# A nanobody against an excisionase-family DNA-binding protein

The binder covers a surface of helices and loops, where charged side chains mingle with hydrophobic ones, on a Flavobacteriaceae DNA-binding protein of the excisionase family.

Target sequence, possibly a single domain: MEEKDLIRACIKAQAIYDANNTCLSVAECAKWLGVHNDTVLRRLQDSKIKGTLIGRVWSIPKIQFLDKIMKDWK

Starting nanobody: QVQLVESGGGLVQSGDSLRLSCTASGRSISSLFMGWYRQAPGKRRELVADISPDGDITYADSVKGRFTISRDNTKDTVYLQMNSLKPEDTAVYYCNAFSQSTGEEYWGKGTQVTVSS

Predicted complex (target, then binder):
Amino acid sequence: MEEKDLIRACIKAQAIYDANNTCLSVAECAKWLGVHNDTVLRRLQDSKIKGTLIGRVWSIPKIQFLDKIMKDWK
Amino acid sequence: QVQLVESGGGLVQSGDSLRLSCTASGRSISSLFMGWYRQAPGKRRELVADISPDGDITYADSVKGRFTISRDNTKDTVYLQMNSLKPEDTAVYYCNAFSQSTGEEYWGKGTQVTVSS
């Protein structure tokens, strides 16, 4: 196992850890996914995007999009 | 590039049955939520039925007992069996696919279903 492979694995693990501790707003999620805000809202309302409504603001855990996170790391 | 192609729409009489099919190309549907939506003239697009990757099914109240959604992951196809059709079911029916793990969403172009009295 080469040092560069170990370094890449550590950086990848950090990205997953950061995502697990990150929640997105609707606007942040839409921007990151490349979709309109209305799409994110619809998927929150039908529970296909997991989120918590805290007061009047959605909190959307980033880690649920794990395959996007891993795709971005290629 | 994922494409969804609907088929099976048409003109039928009240009380008839139709079976809609939606075939995906470009990826497997095994990890996707698959669903059917419909939009009648002057109305918002509404959920008709949807089936999770694990087989959990949701129906709109207006179609429960009459419509059945199913999926065949080996053919990358989702079906909507529509029985006891009513004029109120007249709409364009759209296939939808959604990936929870990437946030990707796909729509078909729709197929017209018209139910005459």

All structures and binding outcomes here are computed, and none has been checked by experiment. Numbering is sequential along each chain rather than by an antibody scheme. Each mutant is made from and compared with the working design, the best so far.

## D to S at position 50, T to S at position 102, E to Y at position 105

Q: How do these CDR2 and CDR3 substitutions affect the starting nanobody?

A: They are predicted to weaken binding, and no reliable pose emerges. Originally, binder D50 forms a salt bridge with target K48, E105 pairs with target R42 and R43, and T102 rests against target D67. Removing both acids may be costly, but the effects cannot be separated.

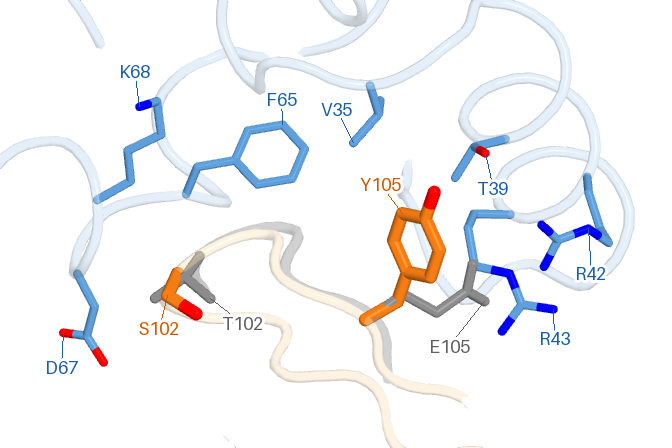
Y105 and S102 are overlaid on the earlier pose near target R42, R43 and D67, with old side chains gray, new ones orange and target residues blue. Each close-up shows one of several predicted models, with close polar atoms joined by dashes; the text counts only contacts that most of the models share.

## F to V at position 33, F to T at position 98, S to A at position 101

Q: What follows from smaller side chains in CDR1 and CDR3?

A: The mutant is expected to be a weaker binder, with no dependable placement. Both phenylalanines lie against target K48, and F98 also covers target R43 and I49. The replacements offer less packing surface, while alanine lacks the hydroxyl with which S101 can hydrogen-bond to target D67.

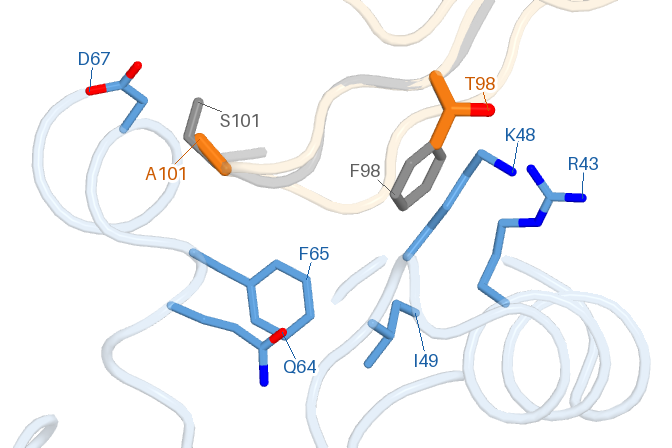
A101 and T98 are overlaid on the earlier pose near target R43, K48, I49 and D67.

## I to V at position 29, T to L at position 102

Q: What do these aliphatic residues in CDR1 and CDR3 do?

A: The modelled interaction gets stronger, and this becomes the working design. Binder L102 keeps threonine's contact with target D67 and also reaches target K68. Position 29 has no steady contact before or after, so leucine is the likelier, though unproven, contributor.

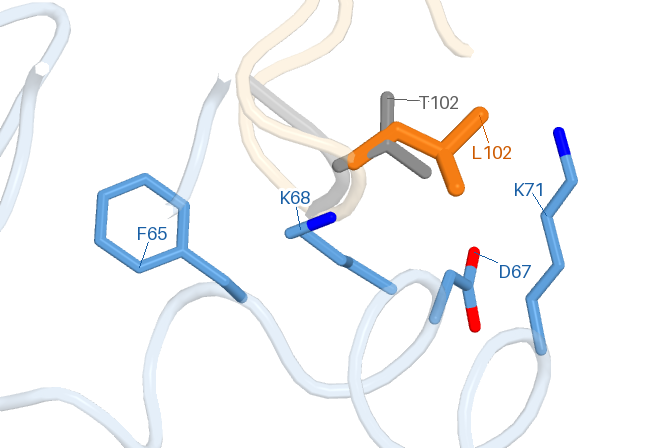
The change from T to L at position 102 appears beside target D67 and K68.

## Q to S at position 100, G to I at position 103, E to D at position 105

Q: How does this reshaped CDR3 fare?

A: It is predicted to bind more weakly. Binder I103 packs against target L33, I49 and F65, and D105 still pairs with target R43, though not R42. However, S100 loses glutamine's hydrogen bond to the target K48 backbone, and binder S101 loses backbone bonds to target L66 and D67. These losses may outweigh the added packing.

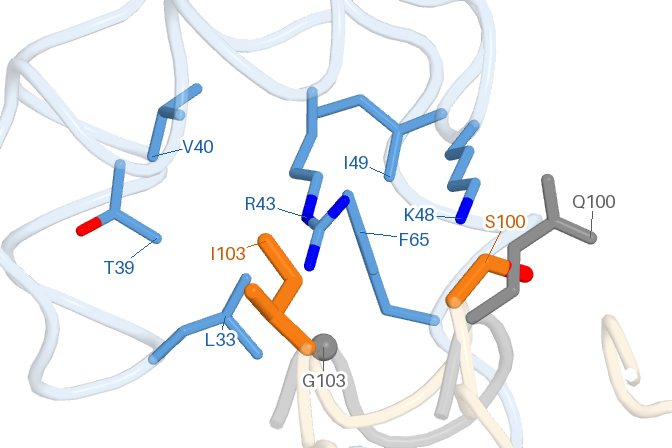
Binder I103 and S100 are shown with target L33, K48, I49 and F65.

## G to D at position 103

Q: What happens with an acid at this CDR3 position?

A: Binding is predicted to weaken greatly, and the pose becomes uncertain. The glycine grazes target L33 and F65, hydrophobic neighbours that would probably compensate poorly for stripping water from a carboxylate.

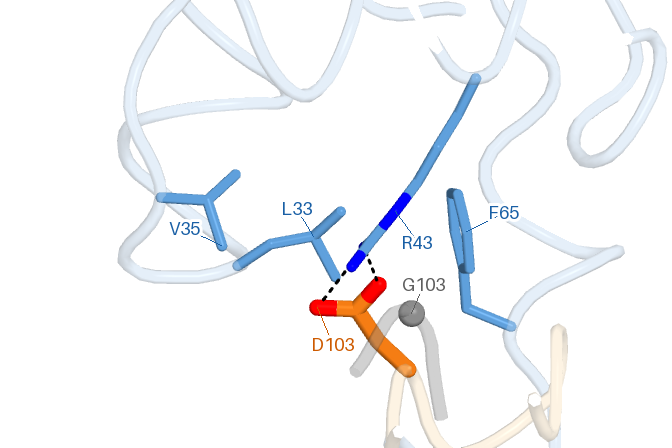
The change from G to D at position 103 appears near target L33 and F65.

## I to T at position 57

Q: Does a more polar residue here in CDR2 matter?

A: Predicted binding is essentially unchanged, so the working design stays. Neither residue makes steady contact with the target.

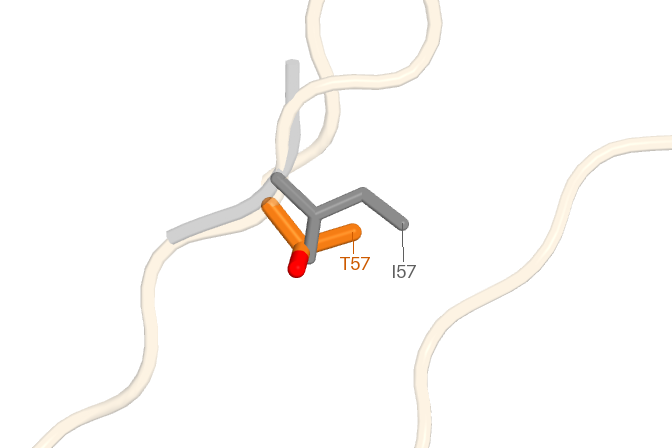
The change from I to T at position 57 has no target residue close enough to draw.

## D to R at position 50

Q: What does reversing this CDR2 charge do?

A: The mutant is expected to be a much stronger binder and becomes the working design. Arginine gives up the salt bridge to target K48, forms one with target D46, and packs against both. Its reach apparently outweighs having a like charge near K48. Elsewhere, binder R27 pairs with target D67, and Q100 shifts its hydrogen bond to target Q64, while binder Y37 and L102 lose their contacts with target R43 and K68, respectively.

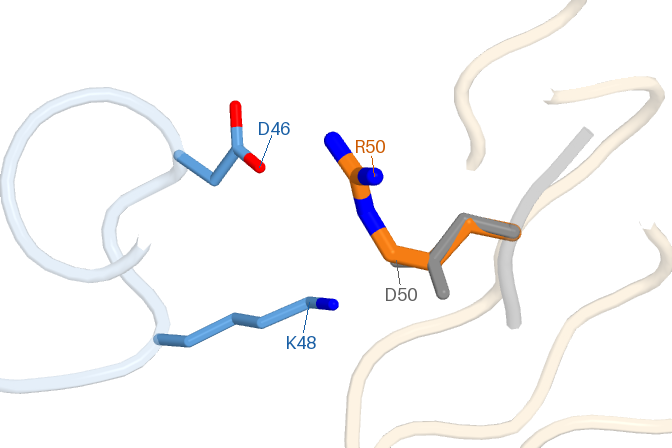
The change from D to R at position 50 appears beside target D46 and K48.

## Q to R at position 100

Q: What about an arginine in CDR3?

A: The modelled interaction gets much weaker, without a trustworthy pose. Binder Q100 hydrogen-bonds to target Q64. Arginine may disrupt that bond, and would bring positive charge near target K48 and K50.

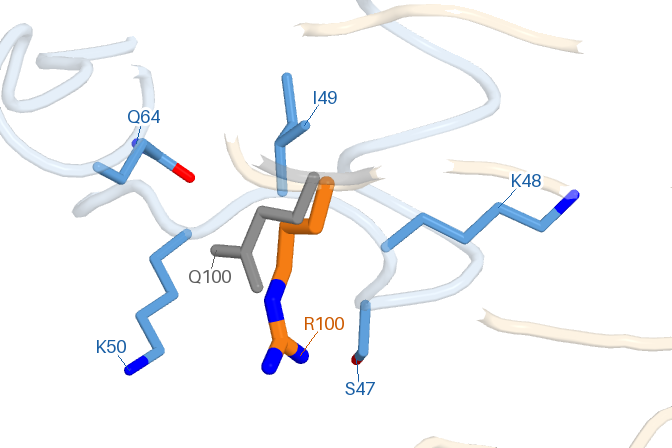
Binder R100 is overlaid on the earlier pose near target K48, K50 and Q64.

## L to Y at position 32, G to F at position 103

Q: How do aromatic rings in CDR1 and CDR3 fare?

A: Predicted binding stays about level, and the pair is not adopted. Binder F103 packs against target L33, V35, T39, R43, I49 and F65, far beyond glycine's reach, while Y32 has no steady contact. Binder R50 gains a bond to the target D46 backbone but loses packing, and R27 loses its salt bridge, possibly offsetting the gains.

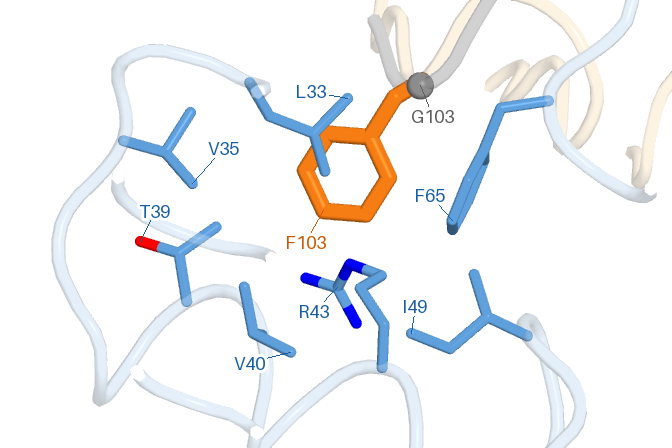
Binder F103 replaces glycine among target L33, V35, I49 and F65.

## L to Y at position 32, S to D at position 52, G to F at position 103

Q: What if the same pair comes with an acid in CDR2?

A: This mutant is predicted to bind more tightly, and all three substitutions enter the working design. Binder F103 now also reaches target V40, and R50 bonds to the target D46 backbone while keeping its packing against K48. Only D52 distinguishes this mutant from the previous one, yet it has no steady target contact, so its effect may be indirect.

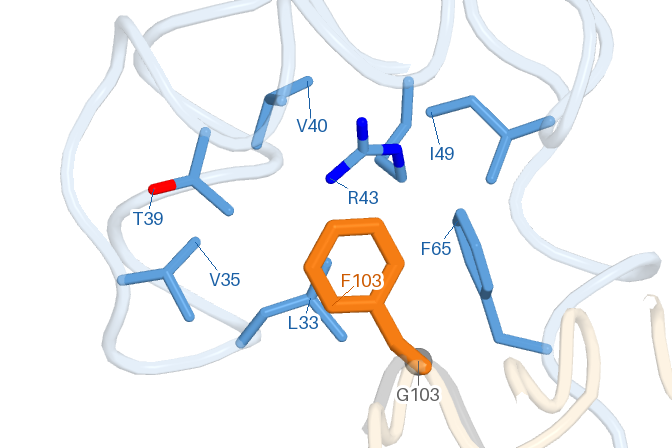
Binder F103 replaces glycine beside target L33, V40, I49 and F65.

## F to W at position 98, F to R at position 103

Q: What comes of exchanging both CDR3 phenylalanines?

A: The pair is predicted to weaken binding sharply, leaving no credible pose. Arginine would put a charge into F103's largely hydrophobic patch, beside target R43. Tryptophan may also fit poorly where F98 meets target R43, K48 and I49.

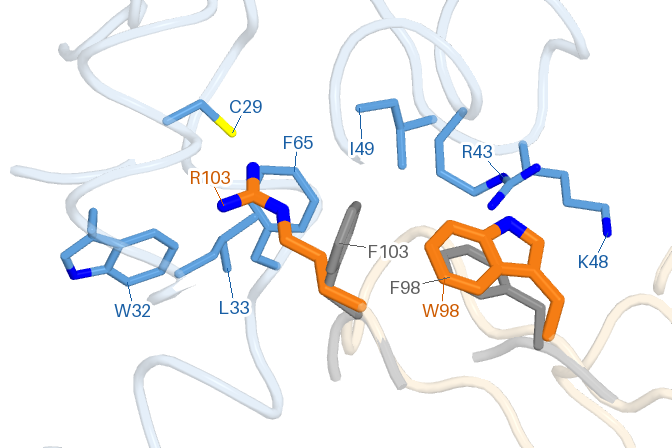
R103 and W98 are overlaid on the earlier pose near target L33, R43, I49 and F65.

## F to Y at position 33, S to Y at position 101

Q: How do tyrosines at these CDR1 and CDR3 positions behave?

A: A much weaker binder is expected, and its placement is unresolved. Binder S101 sits close against target D67 and makes backbone bonds to D67 and K68, an arrangement a bulky ring could disturb. Altering F33, against target K48, may contribute too.

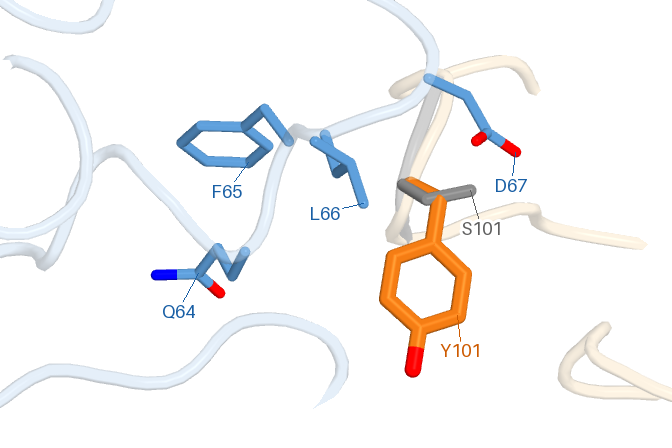
The change from S to Y at position 101 appears near target F65, L66 and D67.

## F to Q at position 33, L to K at position 102, E to D at position 105

Q: What do these polar residues in CDR1 and CDR3 bring?

A: The modelled interaction becomes far weaker. Binder D105 forms salt bridges to target R43 and K48, where E105 by now only brushes R43. But Q33 scarcely reaches target K48, and K102 touches target D67 without a salt bridge. Binder R50 and F103 also lose some packing, which the new charge pairs apparently cannot repay.

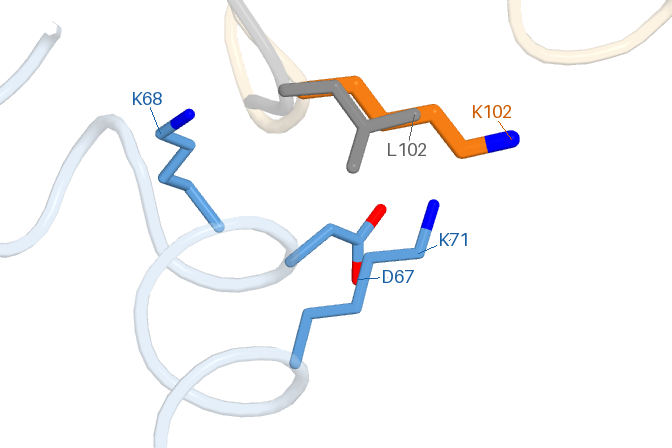
The change from L to K at position 102 appears near target D67, K68 and K71.

## F to G at position 103

Q: What happens when glycine returns to this CDR3 position?

A: The mutant is predicted to bind far more weakly, and no pose is convincing. Removing the ring vacates the patch around target L33, I49 and F65. Earlier designs dock with glycine here, so dependence on phenylalanine seems to vary with the surrounding sequence.

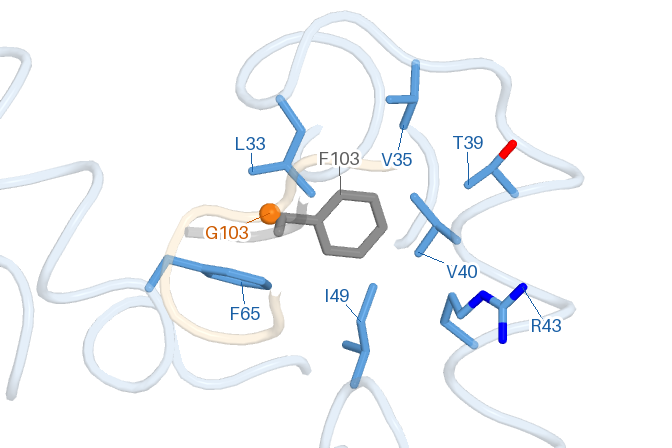
The change from F to G at position 103 appears among target L33, I49 and F65.

## F to W at position 33, E to Q at position 104

Q: How does a larger CDR1 ring combine with a neutral CDR3 amide?

A: Together they are predicted to weaken binding. Binder W33 adds contact with target S47, but R50 stops packing against target K48, and Q104 loses glutamate's salt bridge to target K71. Either loss could be responsible.

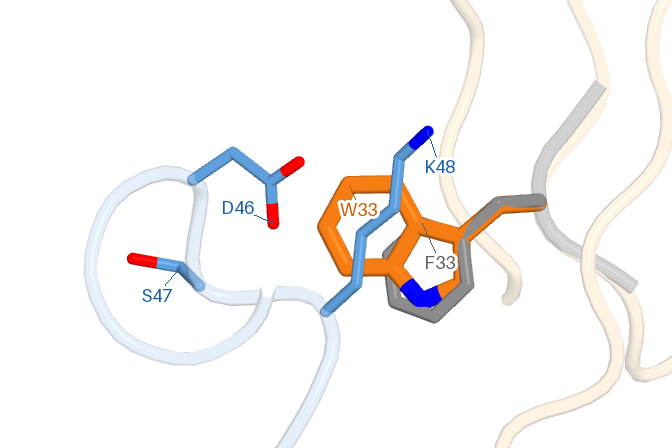
The change from F to W at position 33 appears beside target S47 and K48.

## R to H at position 50, S to Y at position 101, F to Y at position 103

Q: What do three new rings across CDR2 and CDR3 do?

A: The modelled interaction gets much weaker, with no reliable pose. Histidine lacks arginine's reach toward target D46, Y101 may crowd target D67, and Y103 brings a hydroxyl to the hydrophobic patch. Their separate costs are unknown.

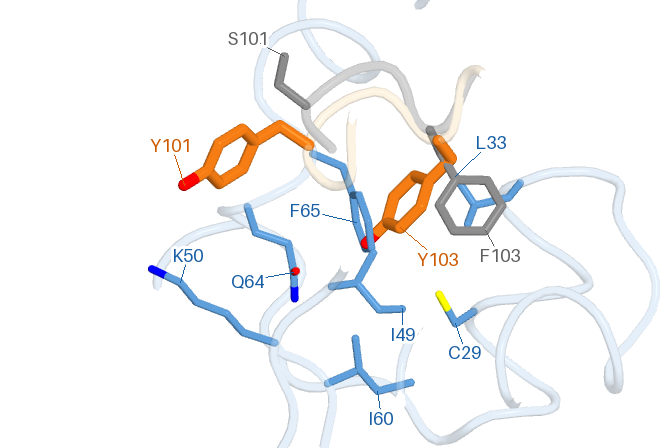
Y103 and Y101 are overlaid on the earlier pose near target L33, I49 and F65.

## R to I at position 50

Q: How does a branched hydrophobic residue serve here in CDR2?

A: This is expected to be a far weaker binder, and its position on the target is uncertain. Isoleucine's side chain cannot reproduce arginine's hydrogen bond to the target D46 backbone, suggesting that length and polarity matter here.

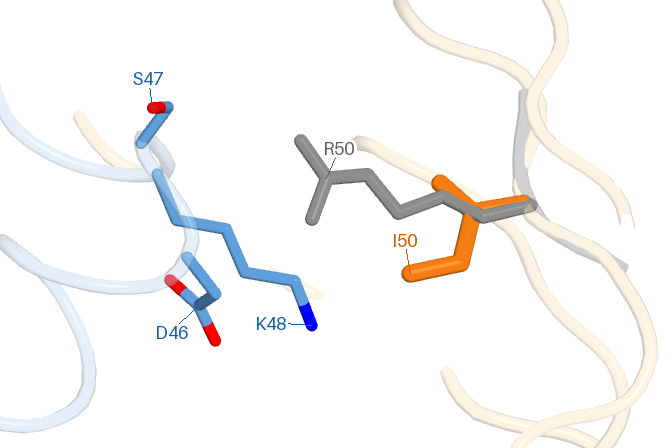
Binder I50 is overlaid on the earlier pose near target D46, S47 and K48.

## F to W at position 98, L to S at position 102

Q: What results from enlarging one CDR3 residue and shrinking another?

A: Binding is predicted to weaken markedly. Binder W98 gains a hydrogen bond to the target K48 backbone but loses contact with I49. S102 only skims target D67 and K68, and binder F103 loses target V40. Reduced packing is a plausible cause.

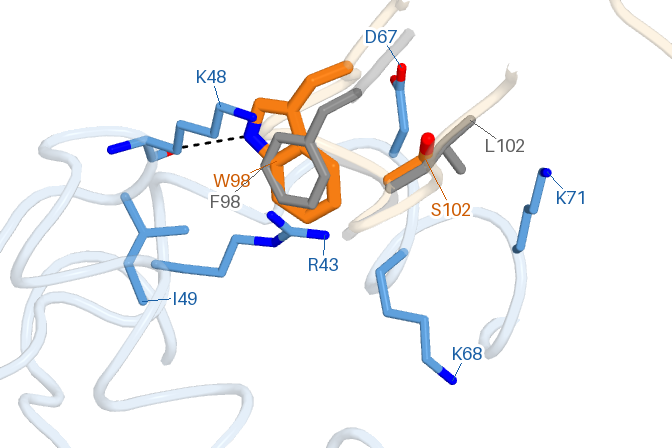
Binder W98 and S102 are shown with target R43, K48, I49, D67 and K68.

## L to G at position 102

Q: What does removing this CDR3 side chain alone do?

A: The mutant is predicted to bind much more weakly. Glycine hardly contacts target D67, and binder F103 again loses target V40. Leucine may therefore both supply packing and steady its neighbour.

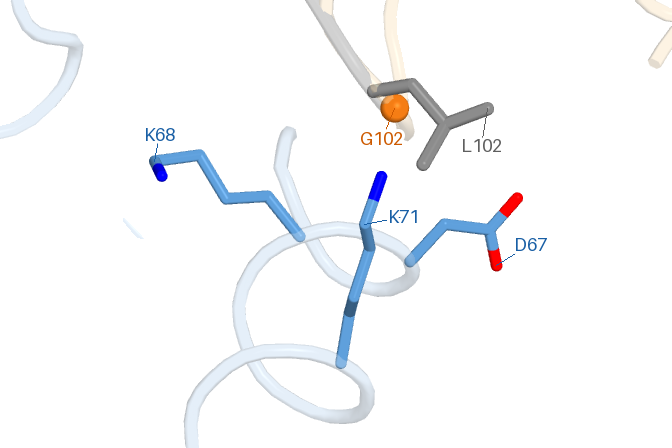
The change from L to G at position 102 appears near target D67, K68 and K71.

## The final design and what the target favors

The overall best carries V29, Y32, R50, D52, L102 and F103. It has a confidently modelled interface and is predicted to bind far more tightly than the start.

Final sequence: QVQLVESGGGLVQSGDSLRLSCTASGRSVSSYFMGWYRQAPGKRRELVARIDPDGDITYADSVKGRFTISRDNTKDTVYLQMNSLKPEDTAVYYCNAFSQSLFEEYWGKGTQVTVSS

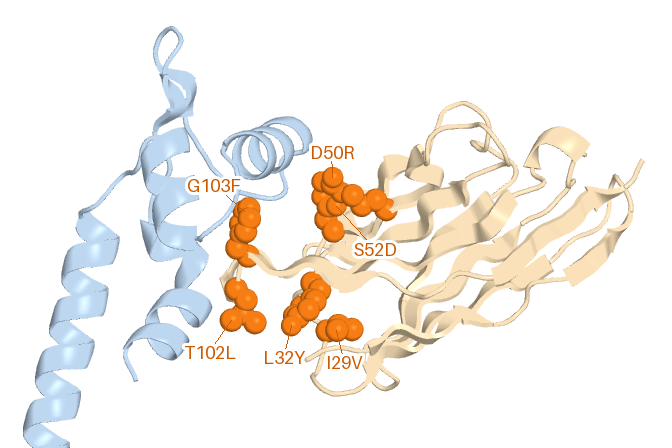
The final complex shows the target in pale blue, the binder in pale orange and the side chains that differ from the start as orange spheres.

The predictions favor a long, hydrogen-bonding arginine at binder position 50 toward target D46, and leucine at 102 against target D67. They favor phenylalanine at 103 in the patch around target L33, I49 and F65, with its benefit appearing alongside binder D52. Glutamine at 100 suits target Q64.

With less certainty, because these positions change only in combination, they favor keeping binder F33 and F98 against target K48, a small S101 beside target D67, and an acidic E104 facing target K71.

They argue against charge at binder position 103, arginine at 100, isoleucine at 50, and trimming 102 or 103 to glycine. Added contacts appear to help only when the existing packing and backbone bonds largely survive.